Our target was a DUF2141 domain-containing protein from Xanthomonadaceae: MHRFARRAFLLSSLLATTTVGAQAAELTVVLHDVRAQAGLIKIALVDSQEGWEGKAAPVQATGAPPSGGQATFVFEDLKPGAYAVLVTHDENGNGKLDSNMIGMPIEAYGFSNNPRVMRKPTWDEARIEVGADDAAIDITLR

Our starting binder was an antibody Fv: VH: QVQLVQSGAEVKKPGASVKVSCKAFGYTSTNAIIHWVRQAPGQGLEWVGWIFLENGKTNYAQKFQGRVTMTRDTSISTAYMELSRLRSDDTAVYYCARKDLKDPNRIIWGQGTMVTVSS VL: DIQMTQSPSSVSASVGDRVTIACRASESIDFYLNWYQQRPGKAPQLLIYAATRLQSGVPSRFSGSGSGTDFTLTINSLQPEDFATYYCQQYNSERWTFGGGTKLEIK

Structure prediction before any mutation:
Amino acid sequence: MHRFARRAFLLSSLLATTTVGAQAAELTVVLHDVRAQAGLIKIALVDSQEGWEGKAAPVQATGAPPSGGQATFVFEDLKPGAYAVLVTHDENGNGKLDSNMIGMPIEAYGFSNNPRVMRKPTWDEARIEVGADDAAIDITLR
Amino acid sequence: QVQLVQSGAEVKKPGASVKVSCKAFGYTSTNAIIHWVRQAPGQGLEWVGWIFLENGKTNYAQKFQGRVTMTRDTSISTAYMELSRLRSDDTAVYYCARKDLKDPNRIIWGQGTMVTVSS
Amino acid sequence: DIQMTQSPSSVSASVGDRVTIACRASESIDFYLNWYQQRPGKAPQLLIYAATRLQSGVPSRFSGSGSGTDFTLTINSLQPEDFATYYCQQYNSERWTFGGGTKLEIK
Repeated sequence: MHRFARRAFLLSSLLATTTVGAQAAELTVVLHDVRAQAGLIKIALVDSQEGWEGKAAPVQATGAPPSGGQATFVFEDLKPGAYAVLVTHDENGNGKLDSNMIGMPIEAYGFSNNPRVMRKPTWDEARIEVGADDAAIDITLR
Repeated sequence: QVQLVQSGAEVKKPGASVKVSCKAFGYTSTNAIIHWVRQAPGQGLEWVGWIFLENGKTNYAQKFQGRVTMTRDTSISTAYMELSRLRSDDTAVYYCARKDLKDPNRIIWGQGTMVTVSS
Repeated sequence: DIQMTQSPSSVSASVGDRVTIACRASESIDFYLNWYQQRPGKAPQLLIYAATRLQSGVPSRFSGSGSGTDFTLTINSLQPEDFATYYCQQYNSERWTFGGGTKLEIK
């Protein structure tokens, strides 16, 4: 697992200091164990419990087709605060989650912090903190 | 800033083919999707399909299956849409639109290419 | 494919008015909805993404609301530059679909 964060400056250089006003952070999300090579990987970034529960709009929400066993998404311009990430892989690309005969989800999904629960995690279980520096997280799809 | 510049206007006869190009200027990655959207005169927007620049995978609207081909040449940052067996109702402005996964909330549009199909 | 129905197809309004435009999806698209403004002869421009989030540089008189199947674009205190055609568009599936458009005309 590799985390990439930009460090605050220590030594002076005209090129070493961050520019004035660049207080927004970048969050890089790397997905692992992308099993299917069809459909759409959908990812949502939320900044509140209401967002996590689907009662408020996500901060950002997007998708891309899969390309290999990993996928990378970048969320720019984030204010410092608590966030959570929800990933689903809509393997048919039809906008719906497919389930098996007993109603269990059969398509891949993942959450920030990779909580090991047999239910949708709570906001607190999935929550991460994004500070002033760029950050990276890894999410393993299941 | 990324800009998309499309090829110039085309006038075609029914039964011909047209190939529209969409070149990206500025720093661009292959981790992006190019959508093609058309608009007939006085009409709304109609999605034609997309191509994923990373691997060339495509997805076409059912209406265009068998008549459209989307390709790309990443060495020159250019995507193409070719529409064959043209009909008069293919007369439209054809737009390319780029969605870069490094900036998932931004969509950059080309200026559009007018394709006129007339006998 | 997911059908997107916009209403009204056109609206006449005056500078300073409040206008609402509705968009309905044939099935739930959660928050995966864009709103575009298109001026005559120009490419569409993104106004709202994720149903409610203003794109950078878009005036605050624009707002989006809704989730699931029913969505609304609201323009408060219309300005002369707001007279254009507006489109909703879902990106919940691989296959984009657009609403039929709403032409906003000066009264």

The site centred on the target's strands at Leu40 to Ala44, Val59 to Ala64 and Thr72 to Phe75, together with the surrounding loops. I'll mark antibody residues HC or LC, for heavy or light chain, and leave the target's unmarked. Numbering is sequential along each chain, with no antibody scheme applied. Every structure and binding effect here was predicted by computer, and none was measured. Each mutant was built on, and compared with, the best design so far, which I'll call the parent sequence.

We began with LC Phe31Leu, LC Tyr32Ile and LC Thr52Asn. LC Phe31 lay against the target's Ala56, Ala57 and Pro58, LC Tyr32 against Lys42 and Ala61, and LC Thr52 against Ala57. If the binder took these mutations, the prediction went, it would bind far less strongly. No reliable bound structure emerged. Removing two neighbouring aromatic rings may have cost too much packing surface, though no single mutation could be blamed.

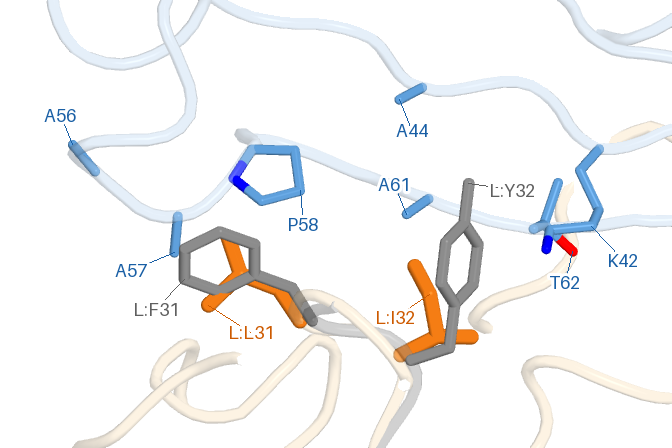
LC Phe31Leu and LC Tyr32Ile are overlaid on the parent's pose near Lys42, Ala56 to Pro58 and Ala61, with old side chains gray, new ones orange and target residues blue. Only one of the repeated predictions is pictured each time, with dashes for its possible hydrogen bonds; the text counts only contacts that most of the models share.

Back on the starting design came HC Asn105Ser, LC Phe31Met and LC Arg53Met. HC Asn105 touched and hydrogen-bonded to Gln60, LC Phe31 covered Ala56 to Pro58, and LC Arg53 hydrogen-bonded to the backbone of Ala57 and Pro58. Following these mutations, predicted binding was far weaker, and the mutant was dropped. Its position on the target was uncertain, but methionine offers neither a flat ring nor arginine's hydrogen-bond donors, and serine may have fallen short of Gln60.

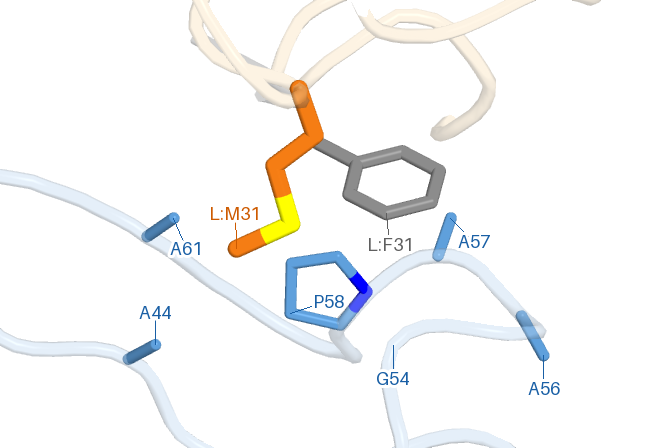
LC Phe31Met is overlaid on the parent's pose beside Ala56, Ala57 and Pro58.

HC Asp103Ala changed a CDR-H3 aspartate that sat close to Glu76. This mutation strengthened predicted binding and gave us a new parent sequence. The alanine only grazed Glu76, so the gain probably came from removing the repulsion between two negative charges.

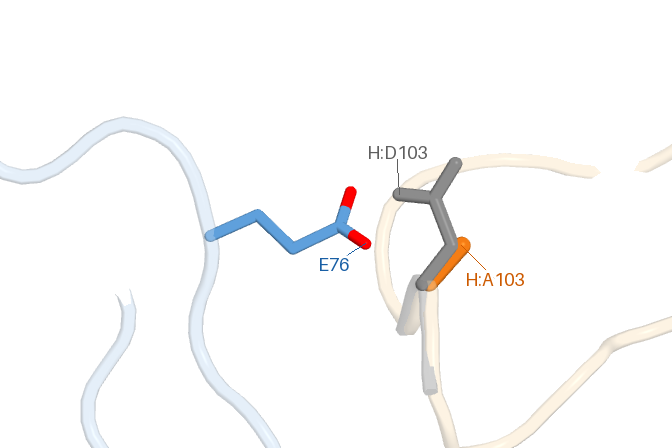
HC Asp103Ala is shown beside Glu76.

Next, LC Phe31Leu was paired with LC Asn92Gln. The phenylalanine rested on Ala56 to Pro58, while the asparagine hydrogen-bonded to Lys42 through both backbone and side chain, and also to the backbone of Gly95. If edited this way, the binder was expected to bind far less strongly, so the parent sequence stood. There was no trustworthy pose to inspect. The missing ring was again a suspect, although the longer glutamine might also have fitted poorly.

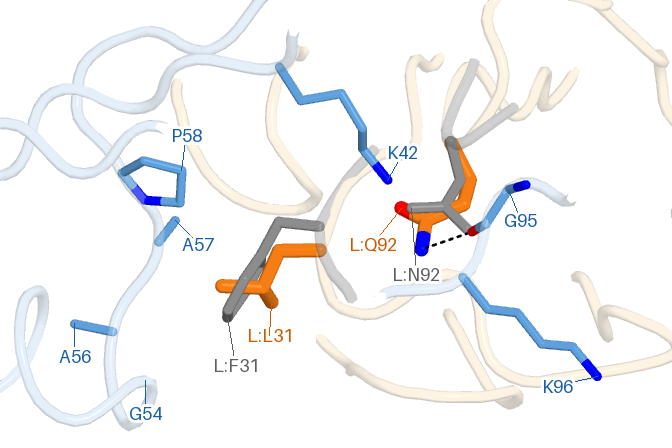
LC Asn92Gln and LC Phe31Leu appear with Lys42, Gly95 and Ala56 to Pro58.

Then came LC Thr52Val, at the contact with Ala57, and LC Asn92Gly, at the hydrogen bonds to Lys42 and Gly95. Following these mutations, the binder was predicted to bind more strongly, and both were carried forward. Valine still touched Ala57, and glycine kept only the backbone bond to Lys42. Elsewhere, LC Tyr32 picked up Thr62 and LC Glu94 let go of Leu40. These contacts did not readily explain the gain, but glycine may have let CDR-L3 settle with less strain.

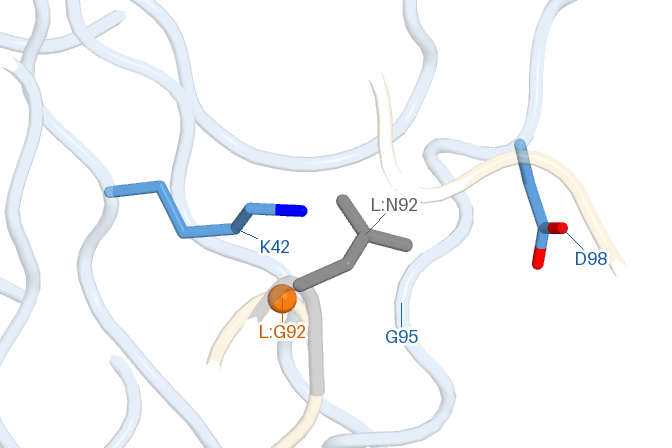
LC Asn92Gly is shown with Lys42, Gly95 and Asp98.

The next mutant combined HC Lys102Ile, where the lysine leaned on Val74, with LC Phe31Tyr, over Ala56 to Pro58. The pair left predicted binding about unchanged and was not kept. Both new side chains preserved the old contacts, although LC Arg53 lost touch with Val59. Tyrosine presumably offered the target's loop the same flat face as phenylalanine.

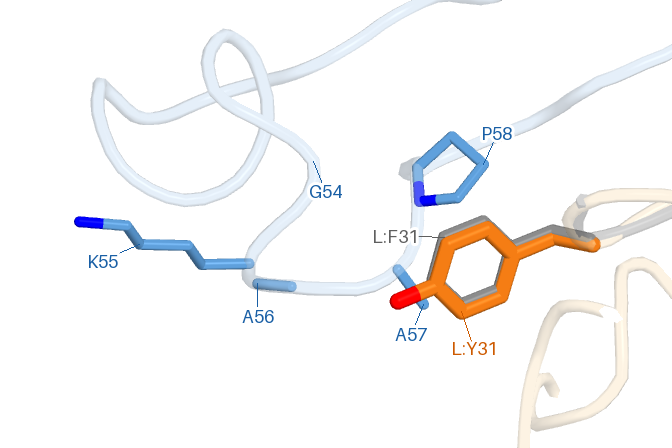
LC Phe31Tyr is shown alongside Gly54 to Pro58.

HC Ile33Glu, HC Arg106Asn and LC Phe31Asn came together. The isoleucine sat against Pro65, the arginine formed a salt bridge with Glu76, and the phenylalanine covered Ala56 to Pro58. If it carried all three, the binder was predicted to bind far less strongly, and they were discarded. The complex could not be modelled with confidence. Each mutation had a plausible cost: a charge against a nonpolar proline, a broken salt bridge and a lost ring.

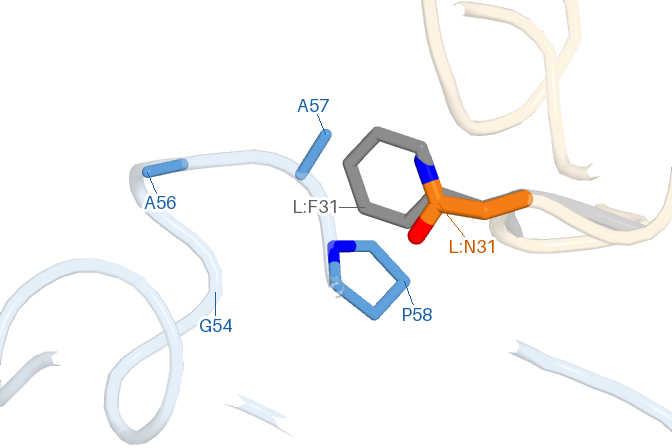
LC Phe31Asn appears with Gly54, Ala56, Ala57 and Pro58.

HC Arg106Lys, on its own, altered the residue bridging to Glu76. Following this mutation, modelled binding was about as strong as before, and the parent sequence stayed. The lysine made only glancing contact with Glu76, which suggested that a nearby positive charge was enough, or that the bridge contributed little.

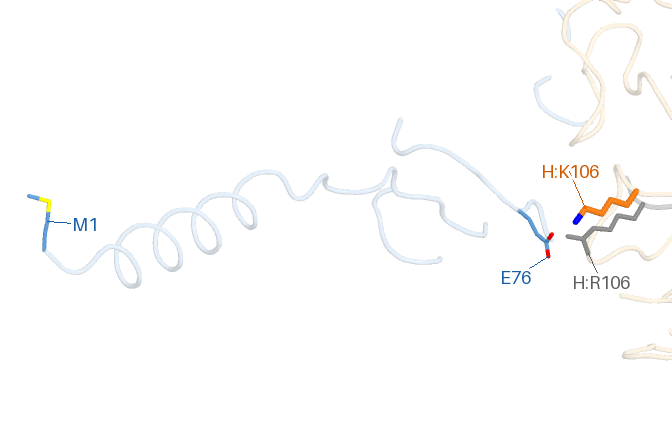
HC Arg106Lys is shown with Glu76 and Met1.

HC Pro104Val replaced a CDR-H3 proline that rested on Thr62. It left computed binding essentially unchanged and was set aside. Yet valine reached Gln60, Phe73 and Phe75 as well as Thr62. HC Asn31 gained a hydrogen bond to the Thr72 backbone, HC Ile33 met Ala64, and HC Leu101 met Phe73. Perhaps these gains were offset by losing proline's rigidity and the bond from LC Tyr91 to the Ala61 backbone.

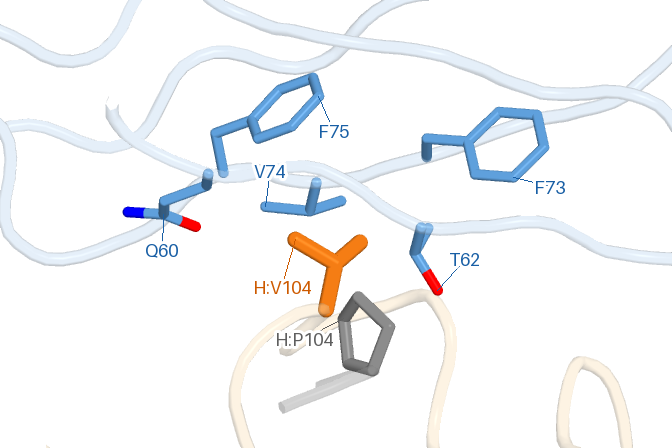
HC Pro104Val is shown among Gln60, Thr62 and Phe73 to Phe75.

We then had HC Glu54Asp and HC Asn105Gln. The glutamate just brushed Ser67, and the asparagine hydrogen-bonded to Gln60. Following these mutations, the binder was expected to bind about as strongly as before, so neither was retained. Aspartate now hydrogen-bonded to Ser67, and glutamine both bonded to and lay against Gln60. HC Ile33 also reached Ala64, and HC Leu101 made a backbone-to-backbone bond with Val74. The new hydrogen bonds may have done little more than replace bonds to water.

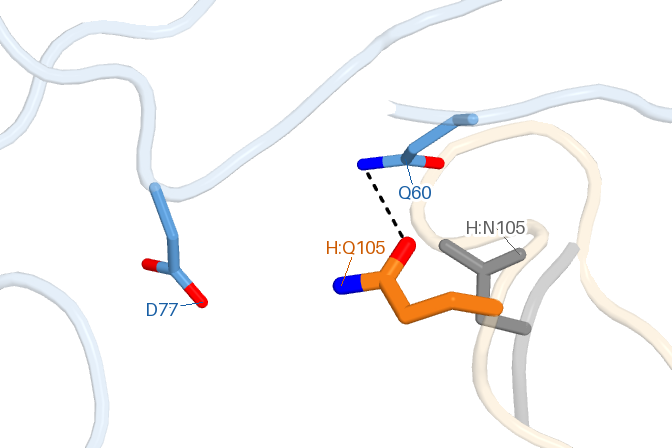
HC Asn105Gln appears with Gln60 and Asp77.

Another mutant joined HC Lys102Asn to HC Pro104Val, at residues touching Val74 and Thr62, respectively. Together they strengthened predicted binding, and this became the parent sequence. Asparagine stayed against Val74. Valine made the same broad contacts as it had alone, with the same changes around it, but now its backbone also hydrogen-bonded to that of Val74, while HC Asn105 lost its bond to Gln60. Since valine alone had been neutral, the asparagine seemed to matter, by itself or in partnership, possibly by helping CDR-H3 align with the target's strand.

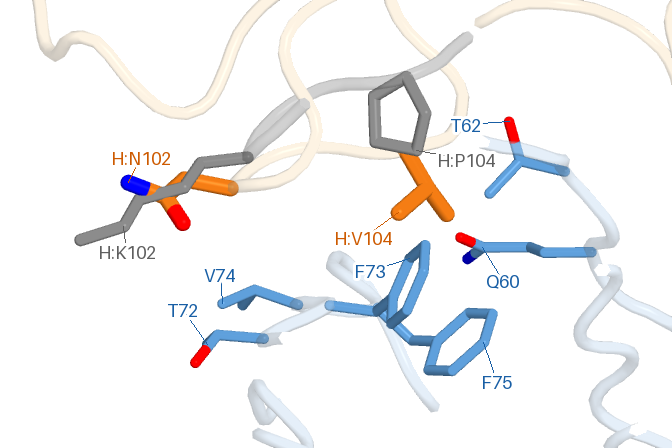
HC Pro104Val and HC Lys102Asn are shown with Gln60, Thr62 and Thr72 to Phe75.

HC Asn55Ser and HC Ala103Lys changed an asparagine hydrogen-bonded to Ser67 and an alanine now resting against Glu76. If given both, the binder was predicted to bind about as strongly, and the parent sequence was kept. Serine scarcely reached Ser67, and lysine touched Glu76 without forming a salt bridge. LC Tyr91 gained contact with Thr62, while LC Glu94 lost contact with Leu40. Unless the two mutations cancelled out, avoiding a negative charge at HC position 103 apparently mattered more than adding a positive one.

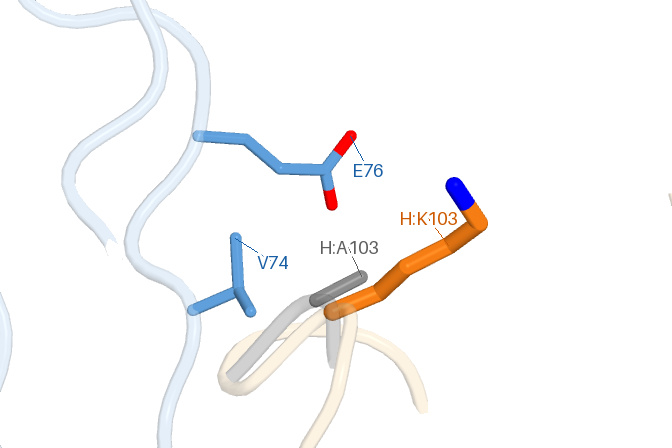
HC Ala103Lys is shown with Val74 and Glu76.

Next were HC Ile33Leu, HC Lys99Gln and HC Arg106Lys. The isoleucine touched Ala64 and Pro65, the lysine hydrogen-bonded to Thr62, and the arginine paired with Glu76. Following these mutations, modelled binding was stronger, and all three entered the parent sequence. Leucine touched only Pro65, glutamine bonded to Thr62 and the Gly63 backbone, and the new lysine bridged to both Glu76 and Asp77. HC Val104 traded Gln60 for Ala61, HC Asn105 bonded to the Ala61 backbone, and LC Tyr91 met Thr62. Glutamine may have suited this uncharged strand better than lysine, but the credit could not be divided, even though HC Arg106Lys alone had earlier been neutral.

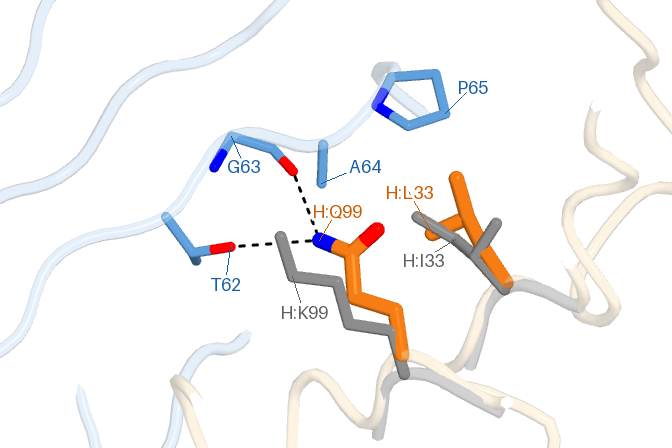
HC Ile33Leu and HC Lys99Gln appear beside Thr62 to Pro65.

LC Val52Thr restored the original residue where valine touched Ala57. Following this mutation, predicted binding was about as strong as before, so valine stayed. The similarly shaped threonine also touched Ala57, while LC Glu94 lost its packing against Gly93. This suggested that LC Asn92Gly had driven the earlier paired gain, although the background had since changed.

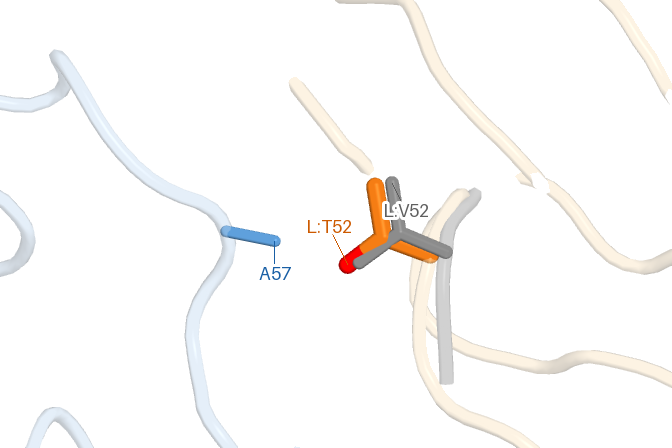
LC Val52Thr is shown beside Ala57.

The best design therefore carried HC Ile33Leu, HC Lys99Gln, HC Lys102Asn, HC Asp103Ala, HC Pro104Val, HC Arg106Lys, LC Thr52Val and LC Asn92Gly. It had a confidently modelled interface and was predicted to bind far better than the start.

Its sequence was: VH: QVQLVQSGAEVKKPGASVKVSCKAFGYTSTNALIHWVRQAPGQGLEWVGWIFLENGKTNYAQKFQGRVTMTRDTSISTAYMELSRLRSDDTAVYYCARQDLNAVNKIIWGQGTMVTVSS VL: DIQMTQSPSSVSASVGDRVTIACRASESIDFYLNWYQQRPGKAPQLLIYAAVRLQSGVPSRFSGSGSGTDFTLTINSLQPEDFATYYCQQYGSERWTFGGGTKLEIK

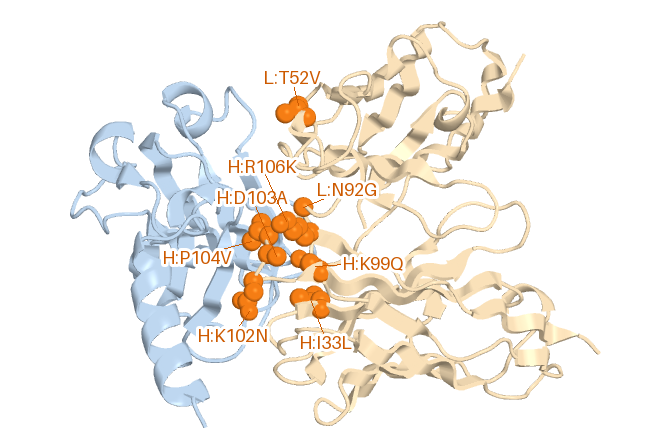
The whole final complex is shown with the target pale blue, the binder pale orange and side chains that differ from the start as orange spheres.

So what did this target want? On the light chain, the predictions favored an aromatic ring at LC position 31 over Ala56 to Pro58. Every mutant lacking it fared far worse, though each carried other mutations too. They also favored glycine at LC position 92, with its backbone bonded to Lys42, and accepted valine or threonine at LC position 52. LC Tyr32 and LC Arg53 were replaced only in mutants that fared badly, so keeping them looked prudent.

On the heavy chain, the favored design surrounded Pro65 with the hydrophobic HC Leu33, HC Trp50 and HC Phe52. Its CDR-H3 lay along the target's strands, with HC Gln99 bonding to Thr62 and Gly63, HC Asn102 against Val74, and the nonpolar HC Leu101 and HC Val104 touching Phe73 while their backbones paired with Val74. Near Glu76 and Asp77, the predictions accepted alanine or lysine at HC position 103 and either arginine or lysine at HC position 106. They argued against an acidic residue beside Glu76 and, less certainly, against putting a charge on Pro65 or stripping the rings from CDR-L1.